# A nanobody against an Enterococcus thioredoxin family protein

An arginine stood out on a largely hydrophobic, helical face of the target, a thioredoxin family protein from Enterococcus. The structures and binding effects described here all came from computation, not experiment.

Target sequence: MKNFEDQKQPVEISEKESRVIVFYRDDCPDCQKVFPFLYARNLVFNDLLFVNMNSESNRKYIDQYSLESVPTFVSKGDFYSGISLEKIYSLIQQED

Starting nanobody: EVQLVESGGGLVQPGGSLRLSCAASGRTDGVAVMGWYRQAPGKGRELVAGILTINGDTGYADSVKGRFTISRDNAKNTLYLQMNSLRPEDTAVYYCAFIFFSIRDGDLPRKIYWGQGTLVTVSS

Predicted complex (target, then binder):
Amino acid sequence: MKNFEDQKQPVEISEKESRVIVFYRDDCPDCQKVFPFLYARNLVFNDLLFVNMNSESNRKYIDQYSLESVPTFVSKGDFYSGISLEKIYSLIQQED
Amino acid sequence: EVQLVESGGGLVQPGGSLRLSCAASGRTDGVAVMGWYRQAPGKGRELVAGILTINGDTGYADSVKGRFTISRDNAKNTLYLQMNSLRPEDTAVYYCAFIFFSIRDGDLPRKIYWGQGTLVTVSS
């Protein structure tokens, strides 16, 4: 089995992006722990933007977002690196 | 192995209401999303409404927000779609779907069980 259909495609993050940005890698065990939940969430709410860091074109975001680990979640000035579903949910459901 | 049986479709005038039901049988433990999809003639199948089972959160397509309500009865293993203020563009075959995601299987990220579909026609 090769990589997914959604593998290393370039992603352009809009200045006005309203979705929670999820930086991840294919060979990331921590990412795999939360991905089934994230995919299920996004299927229903379409409120996540997945950015695969295996893609060379997406590595520009390492410096832009000061990324040190994956998975990392970014939303409107808020930032979380980790796999706590409580913290991930808090970031996704923050204010209107 | 899950079997889904939809009911409640039919012919209705614009502005009317219908309630769709989806009776599920078989092993439903582990389902991640319970949803209603629809397919209009000449178009692809689109998600109309869904329930994220881990916490009960519900989401809706923009075209149906405020008019449709998804709900479930866990005791009866039944999913519902209440459709109000129906419009001609809501005409479609509506499908119930139960979606599973594998936590340990990265090669097969999901499995979808579909019902047979129920036709909703909105016409004067």

Numbering ran sequentially along each chain, without an antibody scheme. That arginine, target Arg41, formed a salt bridge with binder Asp57, while all three binder CDR loops lay against the stretch from target Pro36 to Phe45. Each mutant carried swaps in the template, the best nanobody up to that point.

## p.Asp57Gly and p.Asp107Tyr

Besides its salt bridge, Asp57 in CDR2 rested on target Phe45 and hydrogen-bonded to target Tyr89. Asp107 in CDR3 had no lasting partner. The mutant was predicted to be a much worse binder, and no reliable pose emerged. Losing the carboxylate was a plausible cause, although the swaps were not separated.

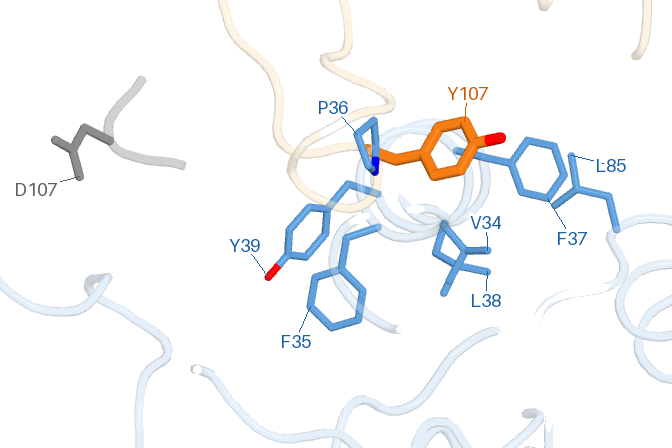
The p.Asp107Tyr swap laid onto the earlier pose near target Phe35, Pro36 and Phe37, with the old side chain gray, the new one orange and the target's residues blue. Throughout, dashed lines are the polar contacts of just the one model drawn; only those that persist from model to model count as bonds in the text.

## p.Gly50Ala and p.Gly59Thr

Both CDR2 glycines grazed target Val44, and Gly59 also brushed target Phe45. This mutant was predicted to bind far less favorably than the template. It could not be placed with confidence, perhaps because the added side chains crowded a close approach to the helix.

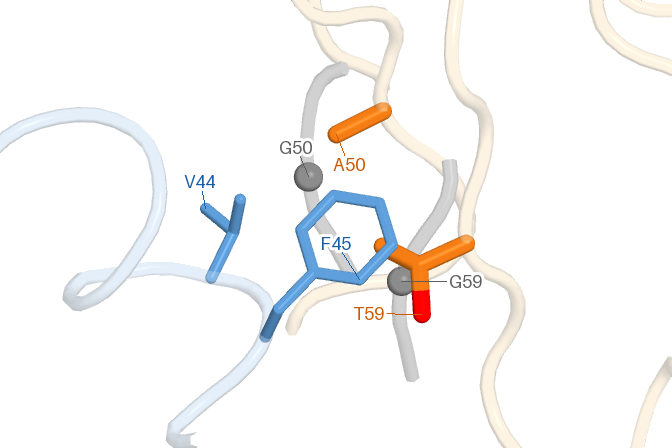
The p.Gly59Thr and p.Gly50Ala swaps beside target Val44 and Phe45.

## p.Leu52Phe and p.Gly106Arg

Leu52 in CDR2 nestled against target Ala40, Arg41 and Phe45, while Gly106 in CDR3 skimmed target Phe4. The pair was predicted to lower affinity sharply. No dependable complex resulted. The rigid ring may have fitted poorly in leucine's place, but the arginine could also have contributed.

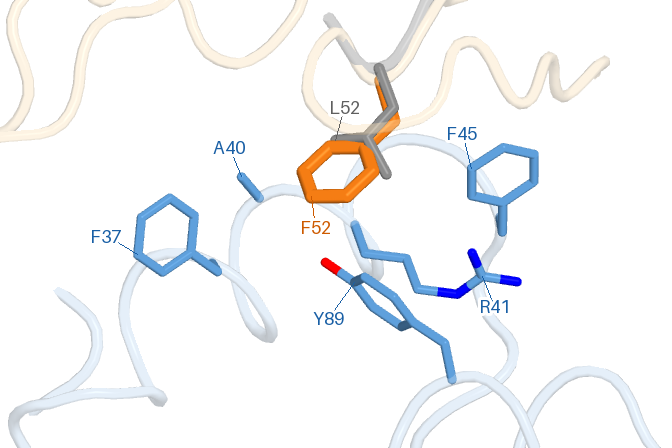
The p.Leu52Phe swap among target Ala40, Arg41 and Phe45.

## p.Gly106Arg

Gly106, just within reach of target Phe4, was next replaced on its own. The result was expected to be a worse binder. The arginine only brushed target Asp26, with no salt bridge to repay a possible cost in loop shape. This milder loss suggested that p.Leu52Phe had added to the previous one.

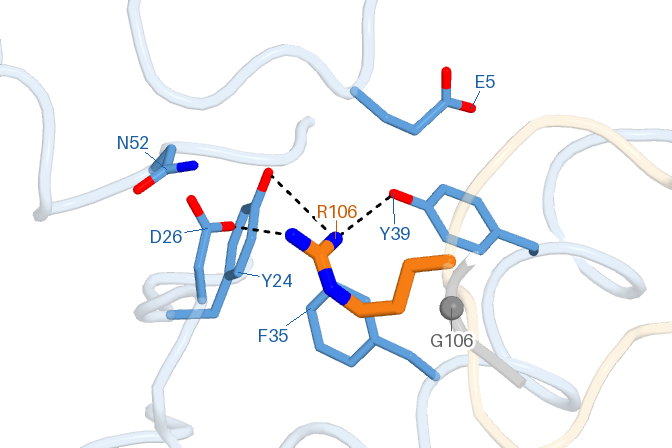
The p.Gly106Arg swap near target Glu5, Tyr24 and Asp26, with the old binder laid onto the new pose.

## p.Thr58Ala, p.Phe101Tyr and p.Ser102Thr

Thr58 in CDR2 lightly met target Val44 and Phe45. In CDR3, Phe101 covered target Pro36, Tyr39, Ala40 and Leu43, and Ser102 had no consistent contact. The mutant was computed to bind more favorably than the template and replaced it.

Tyr101 kept the ring's contacts except target Leu43, Ala58 grazed target Phe45, and Thr102 remained unengaged. Binder Asp57 lost its hydrogen bond to target Tyr89, and binder Ile99 loosened from target Leu43. These contacts did not explain the gain, and no single swap could be credited.

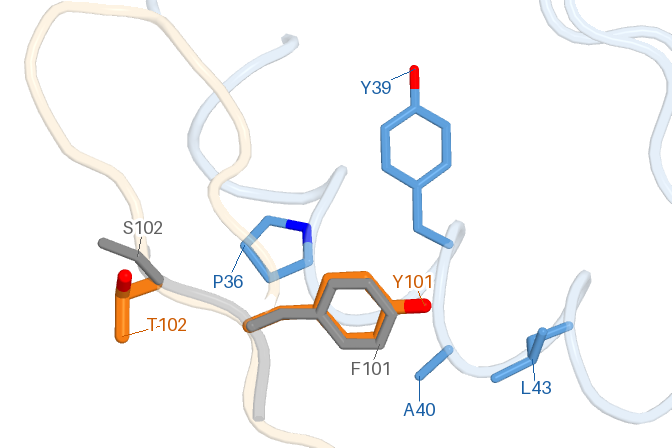
The p.Phe101Tyr and p.Ser102Thr swaps with target Pro36, Tyr39, Ala40 and Leu43.

## p.Gly50Pro and p.Ile103Glu

Gly50 bordered target Val44, and Ile103 in CDR3 leaned on target Gln32 and Pro36. The predictions marked this mutant as strongly affinity-lowering. Its pose was uncertain. Proline may have distorted the start of CDR2, and glutamate may have spoiled a nonpolar contact.

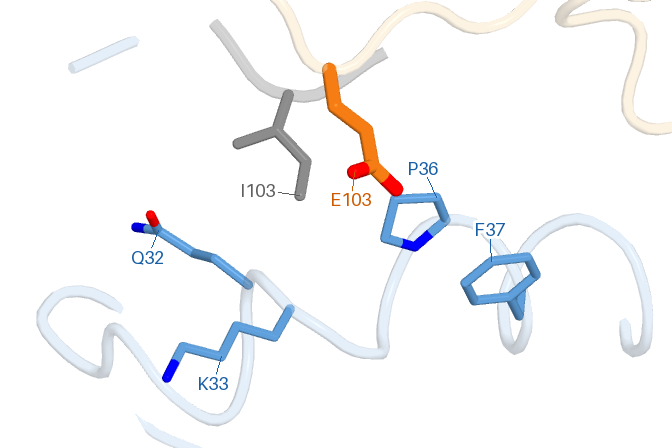
The p.Ile103Glu swap laid onto the earlier pose, near target Gln32, Lys33 and Pro36.

## p.Asp107Arg

In this template, Asp107 made glancing contact with target Met1 and Lys2. Reversing its charge was predicted to be about neutral for binding, and the swap was not kept. The arginine found no stable partner, although binder Asp57 regained its hydrogen bond to target Tyr89. Charge seemed to matter little at this peripheral position.

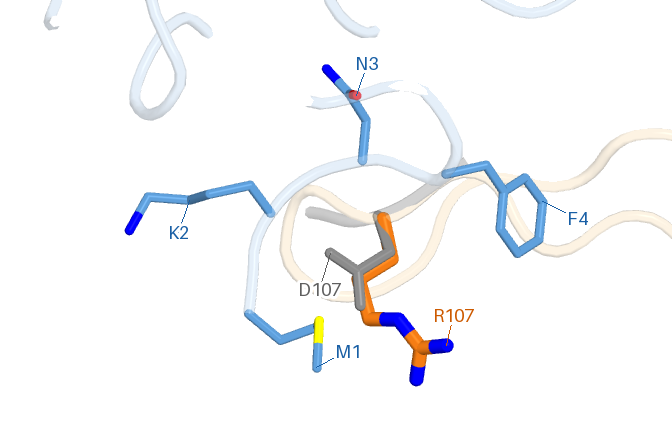
The p.Asp107Arg swap beside target Met1, Lys2, Asn3 and Phe4.

## p.Ala32Lys

Ala32 in CDR1 only just reached target Ala40. The lysine mutant was predicted to bind more favorably, and it became the template. Lys32 lay against target Phe37. With no salt bridge seen, the benefit probably came from its long hydrocarbon stem covering a ring that alanine could not reach.

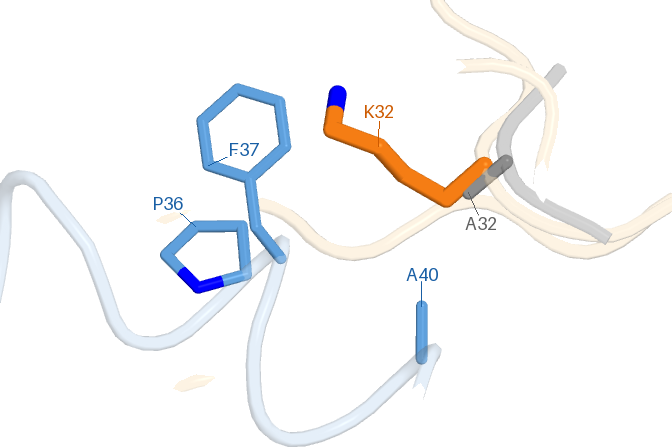
The p.Ala32Lys swap with target Pro36, Phe37 and Ala40.

## p.Val33Thr, p.Leu52Thr and p.Arg110Lys

Val33 in CDR1 sat on target Ala40 and Val44, and Leu52 met both of those plus target Arg41 and Phe45. Arg110 in CDR3 skimmed target Met1 and Leu43. The combination was predicted to lower affinity greatly and gave no trustworthy pose. Hydroxyl groups in the nonpolar center were a likely burden, since burying them without partners costs hydration.

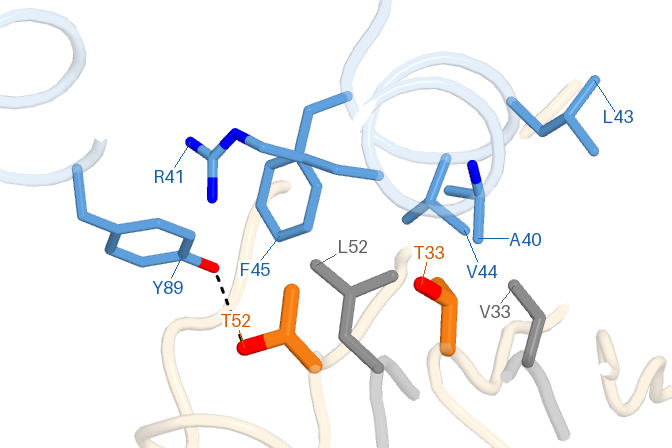
The p.Leu52Thr and p.Val33Thr swaps facing target Ala40, Arg41, Val44 and Phe45.

## p.Ile99Val

Ile99 in CDR3 had only a faint contact with target Leu43. Shortening it made little difference to predicted binding, and the template stayed. Valine settled more closely against that leucine, apparently compensating for the missing carbon.

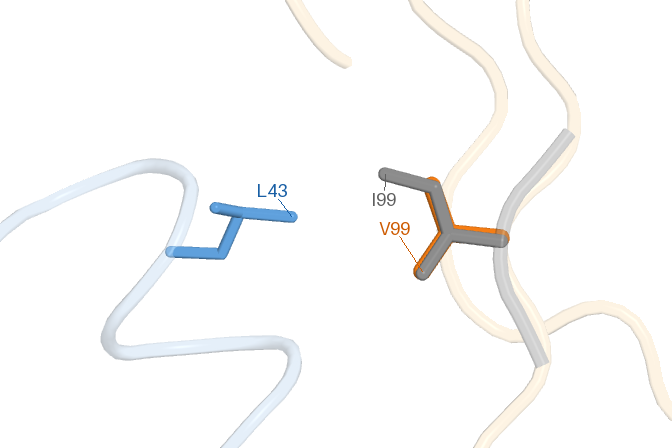
The p.Ile99Val swap beside target Leu43.

## p.Ala58Leu

Ala58 lay at the edge of target Phe45. The leucine mutant was computed to bind far less favorably than the template, with no reliable placement. Threonine and alanine had both been accommodated, so leucine's greater reach may have disturbed CDR2 beside the salt bridge.

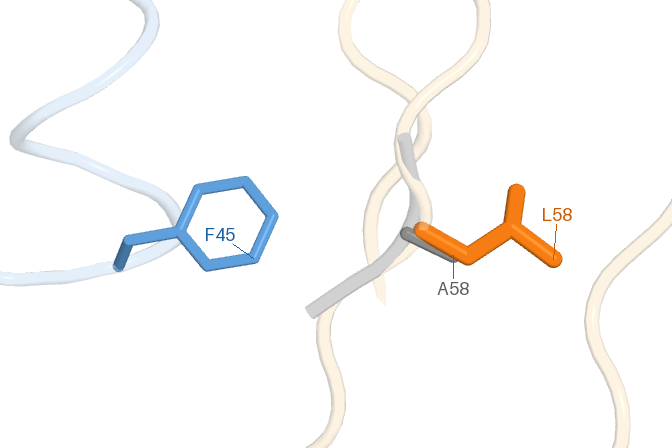
The p.Ala58Leu swap beside target Phe45.

## p.Gly30Asp

Gly30 in CDR1 had no persistent contact with the target. The swap was computed to preserve affinity and was not carried forward. Aspartate found no partner either, consistent with a position facing solvent.

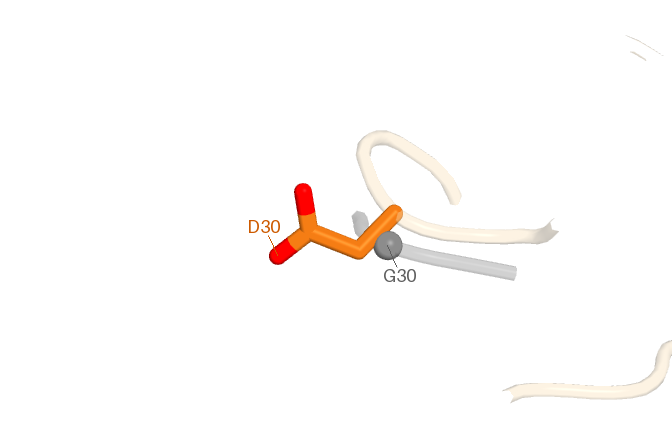
The p.Gly30Asp swap, with no target residue near enough to draw.

## p.Ile99Leu

Ile99, still grazing target Leu43, was exchanged for its isomer. This mutant was expected to be a much worse binder, and its pose could not be settled. Isoleucine and valine both branch at the beta carbon whereas leucine branches farther out, so shape apparently mattered more than hydrophobicity alone.

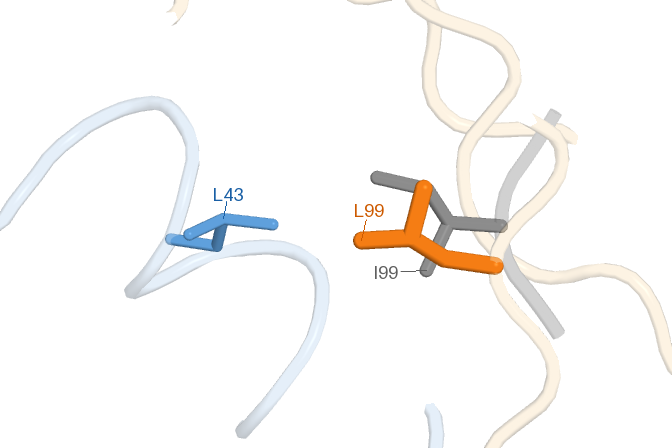
The p.Ile99Leu swap beside target Leu43.

## p.Val33Ala, p.Leu52Asn and p.Gly59Phe

Val33 and Leu52 together covered target Ala40, Arg41, Val44 and Phe45, and Gly59 brushed the last two. Modelled binding was far less favorable than the template's. The nanobody took a different pose, with Ala33 on target Phe37, Asn52 disengaged, and Phe59 against target Val34, Ile83 and Leu85. Thinning the hydrophobic center while adding bulk nearby may have displaced it.

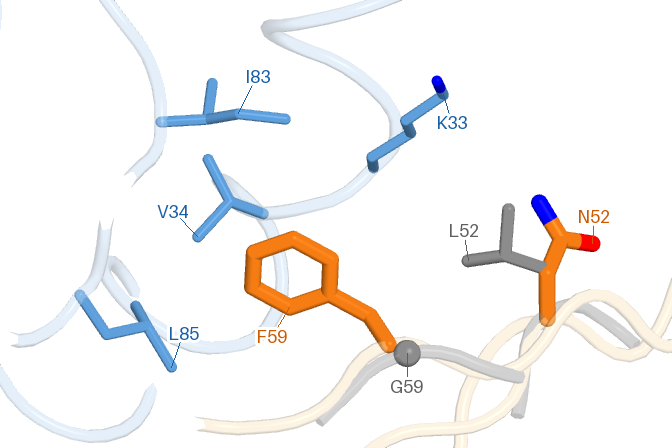
The p.Leu52Asn and p.Gly59Phe swaps with target Val34, Ile83 and Leu85, the old binder laid onto the new pose.

## p.Gly50Asp and p.Tyr101Arg

Gly50 skimmed target Val44, while Tyr101 rested on target Pro36, Tyr39 and Ala40. The mutant was predicted to be affinity-lowering. In its altered pose, Asp50 met target Phe37 and Tyr89, hydrogen-bonding to the latter, and Arg101 merely brushed target Tyr39 and Leu43. Both charges probably suited the original nonpolar surface poorly.

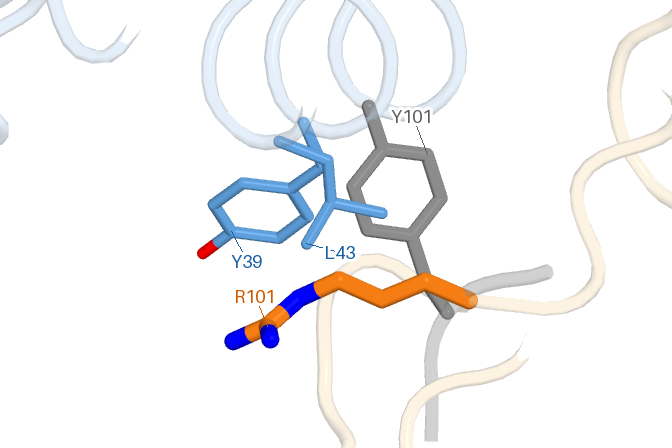
The p.Tyr101Arg swap near target Tyr39 and Leu43, with the old binder laid onto the new pose.

## p.Leu52Asp, p.Tyr101Phe and p.Asp107Glu

Leu52 contacted target Ala40, Arg41, Val44 and Phe45, Tyr101 covered target Pro36, Tyr39 and Ala40, and Asp107 grazed target Met1. The mutant was predicted to be a far worse binder.

Asp52 formed a salt bridge with target Arg41, hydrogen-bonded to target Tyr89 and kept target Phe45. Phe101 regained target Leu43, and Glu107 had no regular partner. Binder Lys32 added target Pro36 and Ala40, and binder Asn55 added target Tyr89. However, target Val44 lost its packing with binder positions 33 and 52. The new contacts seemingly could not offset putting a charge in the hydrophobic center.

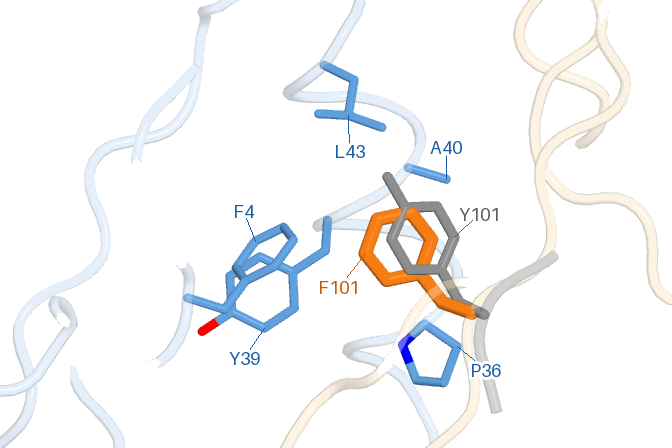
The p.Tyr101Phe swap with target Pro36, Tyr39, Ala40 and Leu43.

## p.Gly50Ala

Gly50, in slight contact with target Val44, was this time changed alone. The mutant was predicted to bind less favorably than the template. The new methyl pressed on target Val44, but binder framework residue Leu47 lost its own contact there. Glycine probably left the room that allowed the framework to approach.

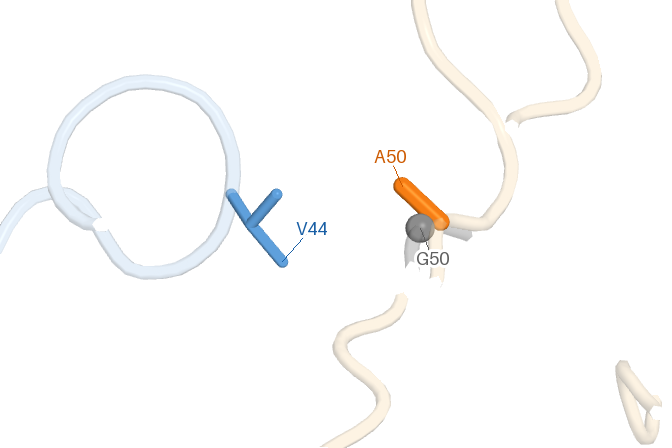
The p.Gly50Ala swap beside target Val44.

## p.Ile99Val and p.Pro109Val

In CDR3, Ile99 lightly touched target Leu43, and Pro109 had no sustained contact. The pair was predicted to enhance affinity and became the template. Val99 fitted against target Leu43, while Val109 remained unengaged. Because p.Ile99Val alone had been neutral, the gain appeared to need p.Pro109Val, alone or in combination, perhaps through a change in loop shape.

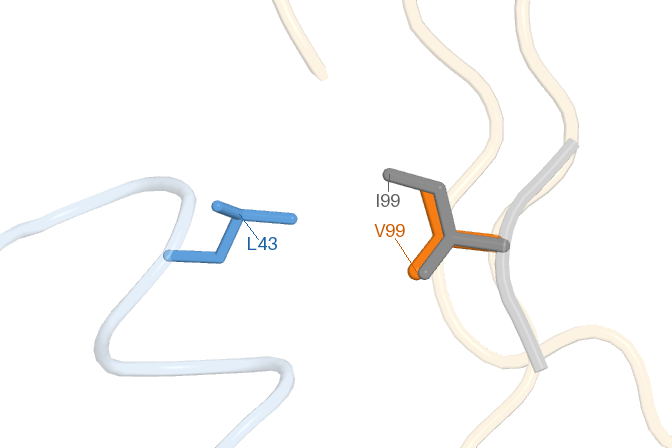
The p.Ile99Val swap with target Leu43.

## The resulting design

This last template was the best overall, with a confidently modelled interface and far better predicted binding than the start. It carried p.Ala32Lys, p.Thr58Ala, p.Ile99Val, p.Phe101Tyr, p.Ser102Thr and p.Pro109Val.

Final nanobody: EVQLVESGGGLVQPGGSLRLSCAASGRTDGVKVMGWYRQAPGKGRELVAGILTINGDAGYADSVKGRFTISRDNAKNTLYLQMNSLRPEDTAVYYCAFVFYTIRDGDLVRKIYWGQGTLVTVSS

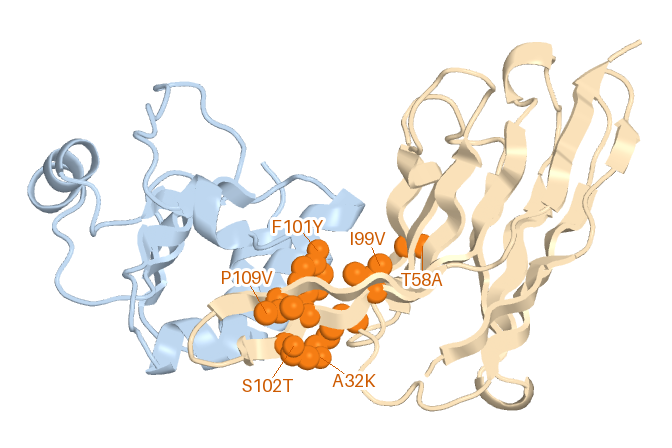
The whole final complex, with the target pale blue, the binder pale orange and the side chains that differ from the start as orange spheres.

## What the target favored

The predictions favored a snug aliphatic center: binder Val33 and Leu52 over target Ala40 and Val44, binder Leu47 on target Val44, and a beta-branched residue at binder position 99 against target Leu43. Binder Asp57 supplied the charge at the rim, pairing with target Arg41 and, in the final model, hydrogen-bonding to target Gln93, while binder Asn55 met target Tyr89.

Along the helix, they favored an aromatic ring at binder position 101 over target Pro36, Tyr39 and Ala40, with nonpolar binder Ile103 and Leu108 also enclosing that proline. The long side chain of binder Lys32 joined binder Ile54 on target Phe37.

Binder positions 30 and 107 each tolerated a change of charge. The predictions disfavored replacing binder Gly50, leucine at binder positions 58 or 99, and arginine at binder position 106. Every mutant that replaced binder Val33, Leu52, Asp57 or Ile103 also had much poorer predicted binding, although each of those swaps came with others.